Biochemist: The target is a bacterial DUF302 domain-containing protein: MLAGLFHWYSPYDVAQTARQLEDALKVQGFTIFTHFDHSRAAQEVGYQMLPTVVLVFGNPKGGTPLMLAAPTLAIDLPSKILIRQDKNLTVEVFFNTMAYLKERHHLINMDKEVIDFDQKVREIIRSSLRPHHRCV

The starting nanobody, numbered sequentially along its chain, is: QVQLVESGGGLVQPGGSLRLSCVDSRSITNINRMNWYRQAPGKERELVAALWSGGRTIYADSVKGRFTISRDNAKNTVYLQMRDLKPEDTAVYYCNLELYDSPDNNPWGQGTQVTVSS

Here is the predicted structure of the unmutated complex.
Amino acid sequence: MLAGLFHWYSPYDVAQTARQLEDALKVQGFTIFTHFDHSRAAQEVGYQMLPTVVLVFGNPKGGTPLMLAAPTLAIDLPSKILIRQDKNLTVEVFFNTMAYLKERHHLINMDKEVIDFDQKVREIIRSSLRPHHRCV
Amino acid sequence: QVQLVESGGGLVQPGGSLRLSCVDSRSITNINRMNWYRQAPGKERELVAALWSGGRTIYADSVKGRFTISRDNAKNTVYLQMRDLKPEDTAVYYCNLELYDSPDNNPWGQGTQVTVSS
Repeated sequence: MLAGLFHWYSPYDVAQTARQLEDALKVQGFTIFTHFDHSRAAQEVGYQMLPTVVLVFGNPKGGTPLMLAAPTLAIDLPSKILIRQDKNLTVEVFFNTMAYLKERHHLINMDKEVIDFDQKVREIIRSSLRPHHRCV
Repeated sequence: QVQLVESGGGLVQPGGSLRLSCVDSRSITNINRMNWYRQAPGKERELVAALWSGGRTIYADSVKGRFTISRDNAKNTVYLQMRDLKPEDTAVYYCNLELYDSPDNNPWGQGTQVTVSS
């Protein structure tokens, strides 16, 4: 278990997982700032890497008060979700929690805001990764 | 806490058949993927077959066309039907479930020995 990371499996491939998470985050009011396709970048320099994408998302309204309280947080924001495939076609999702970043940057107050943010993102991810039933 | 229970292993001649069973006594409902792995002495554990809850399957190249993974939802049982067995299939076979929201606590079976004598 890695410190500061929440972890799920996805029943979808990396590309579909990314699309579903982006859509769900947008519906919940987050901005998708960018994504990094690490496997494409690796290929461009002559390596093979199994599909690996990082989503970069946030909301300045929520993030700005945190950075005002702990300015070094700016190096670790916006928030990030990792989506990767292993050699057995297992797709995994990891979320880099604000609780971990709060600890790293010694953010003294705002416990409720950090807990609420992480719980909201956790629920978005969890509900996006459950299969949508087609047989009804 | 309930575990996966594997059965159906044994000694079989080359060309023979076995059907492995893996019973989930807790009726787990958040299954992403059901897996069979195997491990021969001195080798790494390898994926043999996988079945996603949506019905998609994959197989290791070495067993394609000979092995079939399936599930009986009424019995909460995952099967591995093995046909045309070869000495290279000799291993301990493990059942494993991947759960959507508990990756660190995915249940494993204790393993069942399959021995194919040449």

Structural biologist: All the structures and effects here come from computational predictions of the binding interface, not from measurements.

Biochemist: In the nanobody's CDR2, I58 rests against target L89. Is the predicted effect of I58L on affinity positive, negative, or null?

Structural biologist: Negative, and the mutant has no reliable docking pose. Leucine is just as hydrophobic, so the contacts don't explain the loss. The starting design remains the parent.

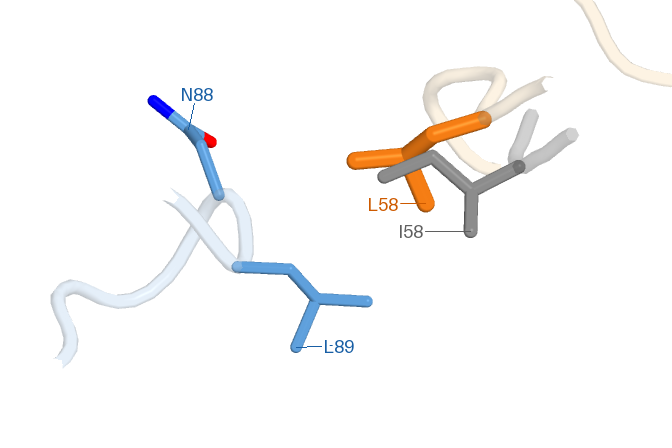
I58L near target N88 and L89, with the old side chain gray, the new one orange and target residues blue. Each close-up shows one of several predicted models, with close polar atoms joined by dashes; the text counts only contacts that most of the models share.

Biochemist: R33 in CDR1 hydrogen-bonds to target T90 and the N88 backbone. In CDR3, P103 lies against target H7, W8 and Y9, and N106 packs against and hydrogen-bonds to Y9. What's the predicted binding outcome of R33L, P103D and N106P?

Structural biologist: A reduction, with no dependable placement. Leucine and proline cannot supply those side-chain hydrogen bonds, which may contribute.

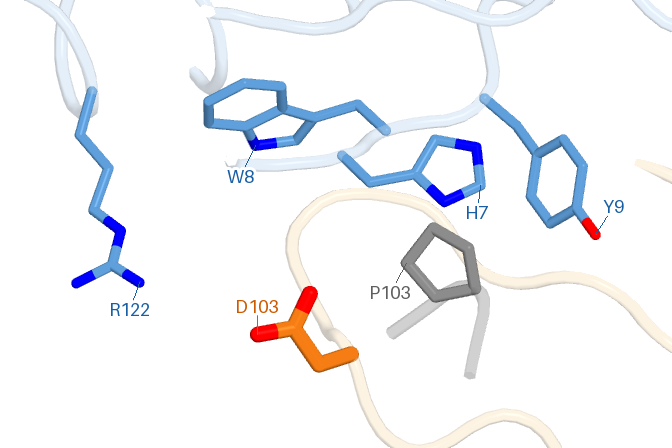
P103D overlaid on the parent's pose, near target H7, W8 and Y9.

Biochemist: N30 grazes target R130, W52 contacts target P11 and L89, and Y100 pairs backbones with target Y9 while touching P11 and P131. Is modelled binding preserved, improved, or reduced following N30H, W52E and Y100F?

Structural biologist: Reduced, and the pose is uncertain. Replacing a broad aromatic ring with a charge beside nonpolar residues could be costly, but W52E isn't tested alone.

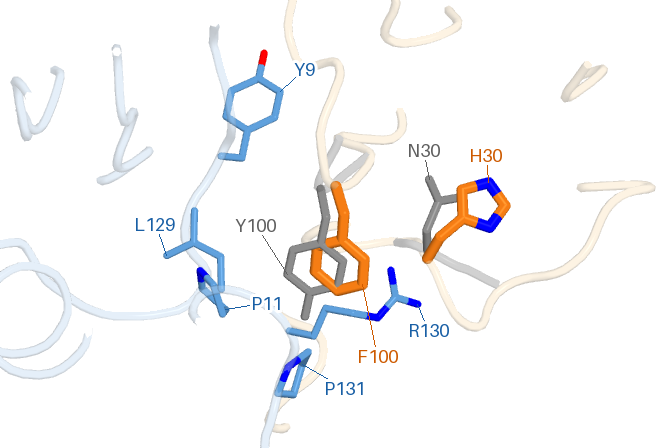
Y100F and N30H overlaid on the parent's pose, near target Y9, P11, R130 and P131.

Biochemist: E98 in CDR3 leans on target Y9 and hydrogen-bonds to T90. Can you tell me whether E98V damages the interface when combined with I58F and N106M, at the contacts with target L89 and Y9?

Structural biologist: Yes, predicted binding suffers, and no convincing complex emerges. Two hydrogen-bonding side chains disappear, though any of the three substitutions could be responsible.

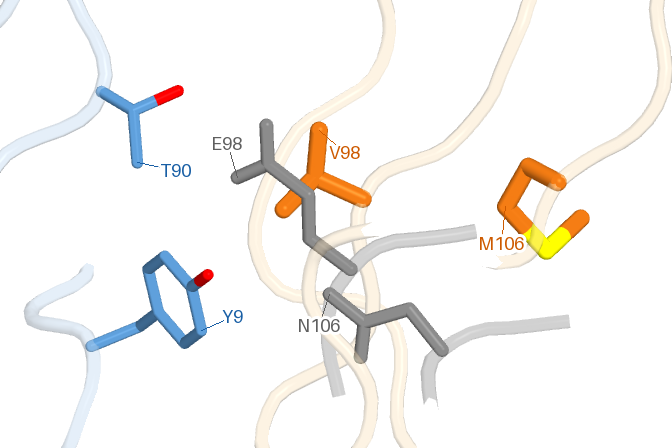
E98V and N106M beside target Y9 and T90.

Biochemist: Take Y100Q alone, replacing the ring that touches target P11 and P131. Is its predicted effect on affinity positive, negative, or null?

Structural biologist: Positive, so this becomes the parent. Q100 keeps the backbone pairing with target Y9 and adds a hydrogen bond to the L129 backbone, while E98 now also packs against target T90. The flexible amide probably gains a polar contact worth more than the ring's packing.

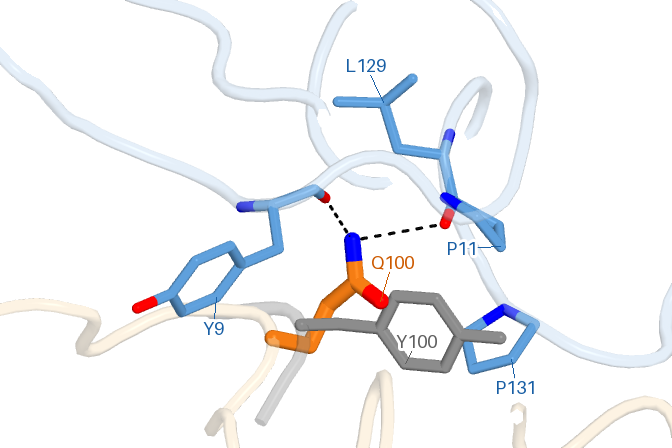
Y100Q among target Y9, P11, L129 and P131.

Biochemist: I58 meets target L89, E98 meets target Y9 and T90, and L99 only brushes Y9. What's the computed binding outcome of I58E, E98S and L99F?

Structural biologist: A large reduction, without a trustworthy pose. Serine may be too short to cover the same surface, but its effect can't be separated from the others.

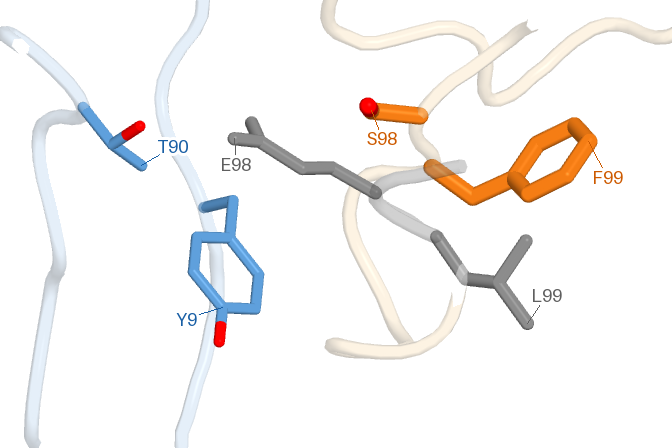
E98S and L99F near target Y9 and T90.

Biochemist: N32 in CDR1 touches target Y9, the tyrosine that N106 hydrogen-bonds to. Is predicted binding preserved, improved, or reduced following N32F and N106D?

Structural biologist: Greatly reduced, and the docking is unresolved. Added bulk and added charge arrive around the same tyrosine, and either, or the combination, might disturb it.

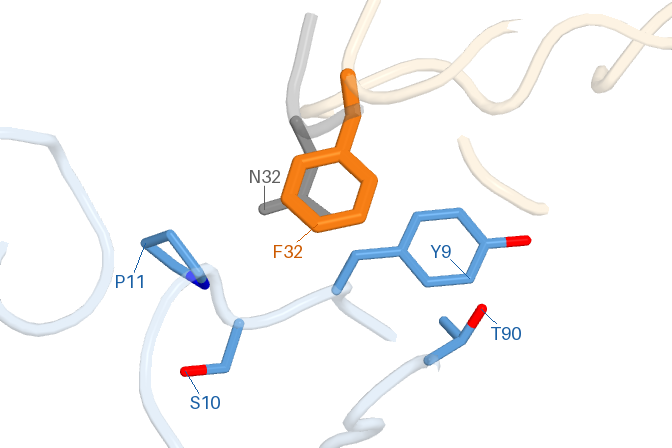
N32F beside target Y9, S10, P11 and T90.

Biochemist: Q100 bonds to the backbones of target Y9 and L129, and N106 bonds to Y9. Would Q100L with N106I damage the interface?

Structural biologist: Yes, predicted binding suffers badly, with no credible pose. Both amides become hydrocarbons, so lost side-chain hydrogen bonding is a plausible cause.

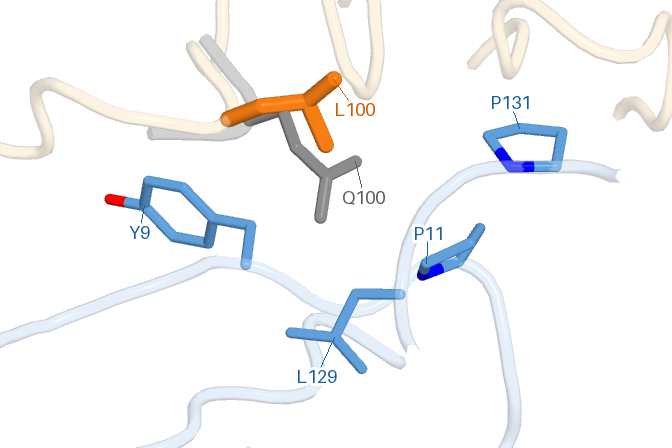
Q100L among target Y9, P11, L129 and P131.

Biochemist: P103 lies along target H7, W8 and Y9, and its neighbor D104 touches target M1. Is the expected effect of P103D and D104S on affinity positive, negative, or null?

Structural biologist: Negative. D103 contacts target M1 and H7 but not W8 or Y9, and S104 hardly reaches M1. N32 picks up target P11, apparently too little to offset the lost aromatic contacts.

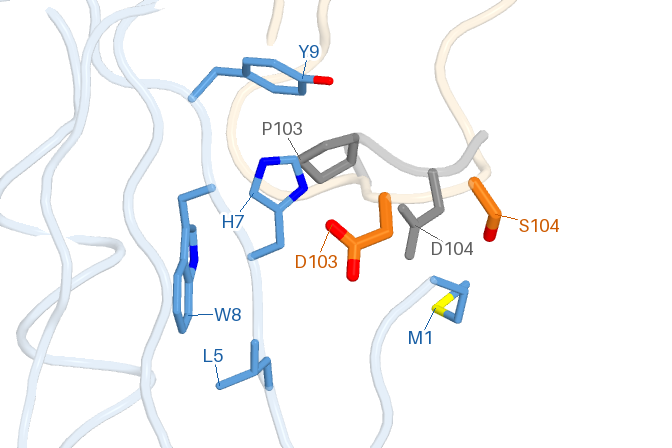
P103D and D104S near target M1, H7, W8 and Y9.

Biochemist: E98 and N106 both touch target Y9, hydrogen-bonding to T90 and Y9 respectively. What's the predicted binding outcome of E98I with N106M?

Structural biologist: A large reduction, and the nanobody can't be placed reliably. This resembles the mutant carrying E98V and N106M, but still doesn't tell us which position matters.

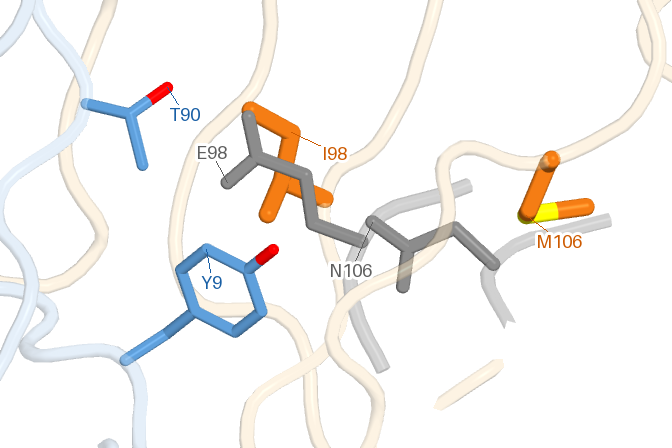
E98I and N106M beside target Y9 and T90.

Biochemist: N32, I58 and D104 contact target Y9, L89 and M1 respectively. Is computed binding preserved, improved, or reduced following N32S, I58V and D104L?

Structural biologist: Sharply reduced, with no well-defined pose. Two side chains shrink and may lose packing, though the third substitution could matter as much.

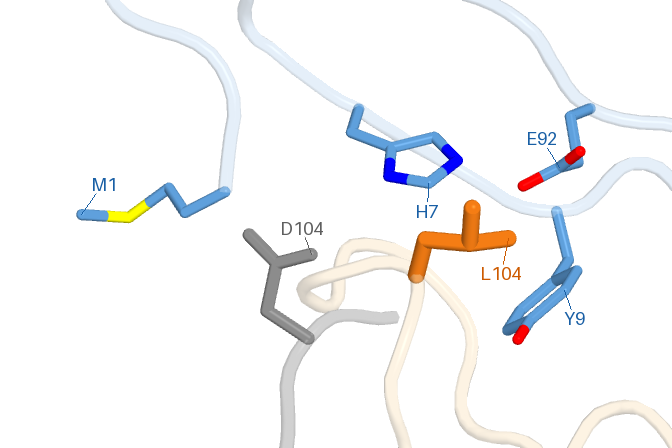
D104L overlaid on the parent's pose, near target M1, H7 and Y9.

Biochemist: N32 touches target Y9. In this parent's CDR2, W52 rests on target P11, while S53 contacts target P131 and H132, with a backbone hydrogen bond to the latter. Do N32V, W52L and S53Y damage the interface?

Structural biologist: Yes, modelled binding falls steeply, and the placement is doubtful. Shrinking one CDR2 residue while enlarging the next may spoil the loop's fit.

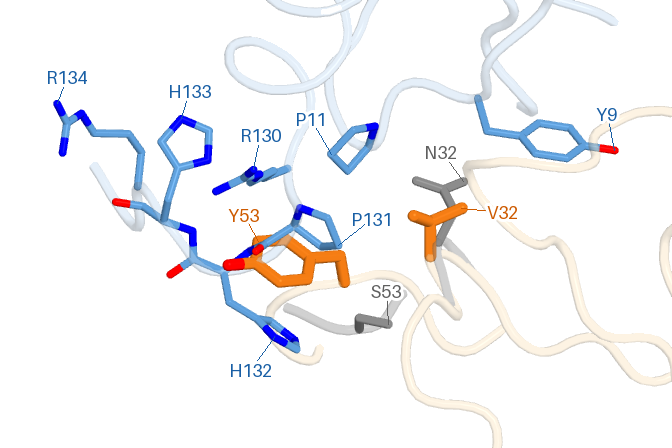
S53Y and N32V overlaid on the parent's pose, near target Y9, P11, P131 and H132.

Biochemist: N32, E98 and P103 all touch target Y9, with E98 also bonding to T90 and P103 reaching H7 and W8. Is the predicted effect of N32F, E98L and P103L on affinity positive, negative, or null?

Structural biologist: Positive, and all three carry forward. The pose shifts: F32 spreads over target Y9, S10 and P11, L98 packs against Y9, and L103 has no consistent contact. Q100 gives up its backbone pairing and its bond to target L129 but now lies against W8 and Y9. D101 gains target W8, and W52 leaves P11.

Better nonpolar packing around Y9 is a likely reason, though no substitution earns the credit alone. N32F fared badly alongside N106D, so context seems important.

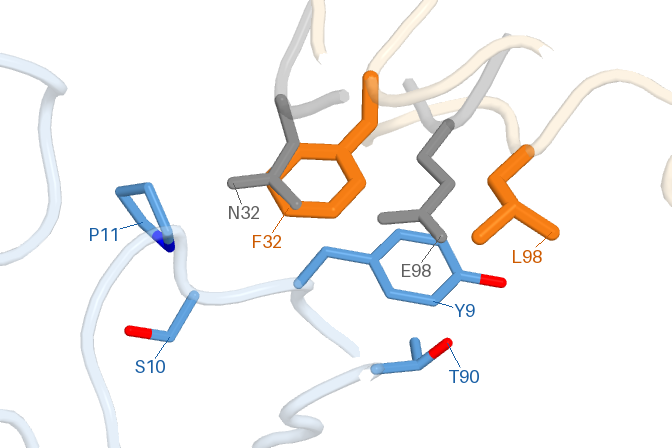
N32F and E98L beside target Y9, S10, P11 and T90.

Biochemist: R33 still bonds to target T90 and the N88 backbone, and I58 still meets L89. What's the expected binding outcome of R33Y with I58T?

Structural biologist: A large reduction, with no secure pose. Tyrosine probably can't reproduce arginine's two hydrogen bonds, and threonine offers L89 less nonpolar surface.

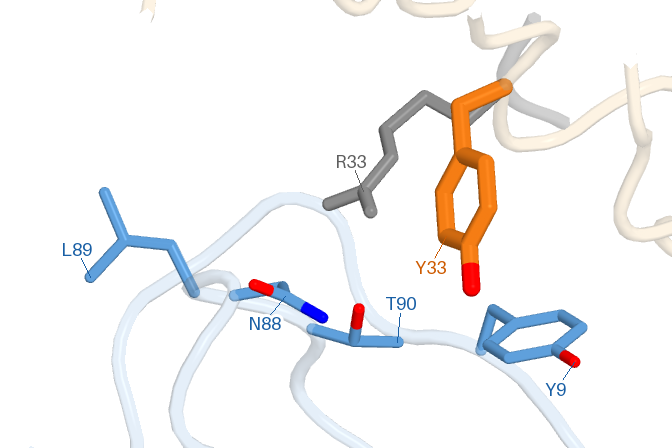
R33Y overlaid on the parent's pose, near target N88, L89 and T90.

Biochemist: M34 in CDR1 has no persistent target contact, while I58 touches target L89. Is predicted binding preserved, improved, or reduced following M34R and I58E?

Structural biologist: Improved, making this the parent. R34 also stays off the target, and E58 still packs against L89, presumably through its methylene groups. In the framework, Y37 gains target N88 and E44 forms a salt bridge with target K87. The benefit may be indirect, since the substituted residues' own contacts don't explain it.

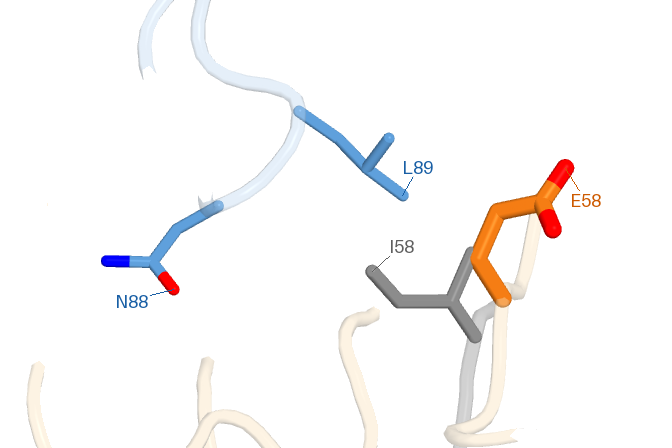
I58E near target N88 and L89.

Biochemist: F32 covers target Y9 through P11, S53 now lacks a stable contact, and N106 bonds to target Y9. Could you tell me whether F32Y, S53G and N106Q damage the interface?

Structural biologist: Yes, predicted binding suffers greatly, and the pose becomes unreliable. An extra hydroxyl or a longer amide might crowd target Y9, or glycine might loosen CDR2.

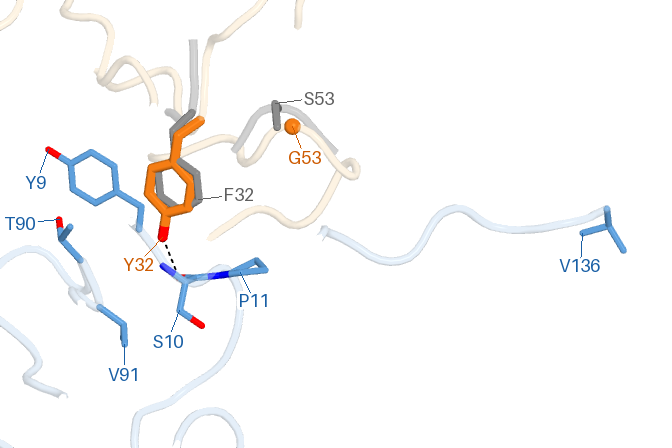
F32Y and S53G with target Y9, S10, P11 and T90.

Biochemist: E58 touches target L89, Q100 lies against target W8 and Y9 and bonds to the Y9 backbone, and N106 also bonds to Y9. Is the modelled effect of E58I, Q100W and N106D on affinity positive, negative, or null?

Structural biologist: Negative, so the parent stays. I58 keeps target L89 and D106 keeps the Y9 bond, but the pose shifts and W100 lies against target P11, R130 and P131 instead. D104 gains target M1, while Y37 loses N88. Giving up glutamine's hold on W8 and Y9 may be the main cost.

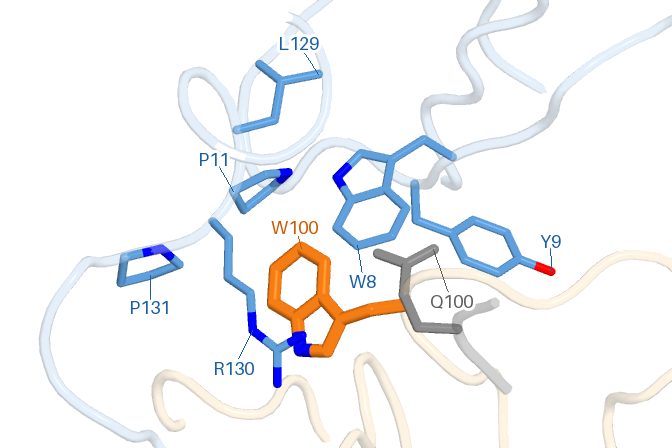
Q100W among target W8, Y9, P11, R130 and P131.

Biochemist: Which design comes out best overall?

Structural biologist: The one carrying N32F, M34R, I58E, E98L, Y100Q and P103L. Its modelled interface is confident, and it is predicted to bind far better than the start: QVQLVESGGGLVQPGGSLRLSCVDSRSITNIFRRNWYRQAPGKERELVAALWSGGRTEYADSVKGRFTISRDNAKNTVYLQMRDLKPEDTAVYYCNLLLQDSLDNNPWGQGTQVTVSS

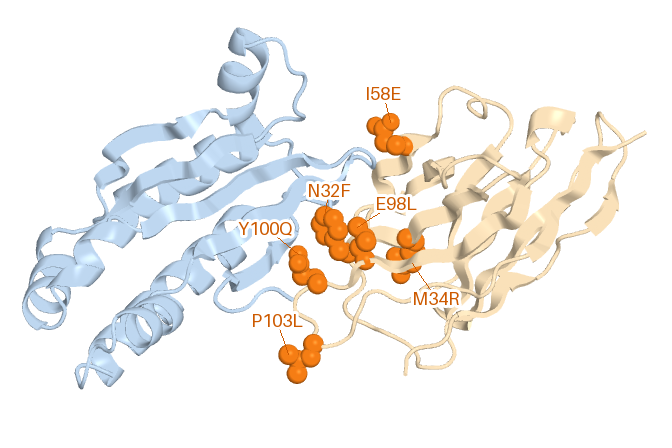
The whole final complex, with the target pale blue, the nanobody pale orange and side chains that differ from the start as orange spheres.

Biochemist: What does this target want from a binder?

Structural biologist: The predictions favor surrounding target Y9 and its neighbors with both nonpolar and hydrogen-bonding side chains. On the nanobody, that means aromatic F32 across Y9 to P11, aliphatic L98 against Y9, and the amides of Q100 and N106 nearby, with D101 against target W8. Only glutamine at 100 has its benefit isolated, and that was in the earlier pose.

At the second patch, target K87 to T90, they favor R33 as a hydrogen-bond donor, framework Y37 and L47 against N88, and acidic E44 opposite K87. W52 and a long side chain at 58 cover target L89, and the latter needn't be hydrophobic.

They argue against replacing R33, W52 or N106, or putting a hydrophobic residue in place of Q100, although those warnings all come from combined substitutions. Even a conservative swap such as I58L can lower predicted binding, so each substitution needs judging in its own parent.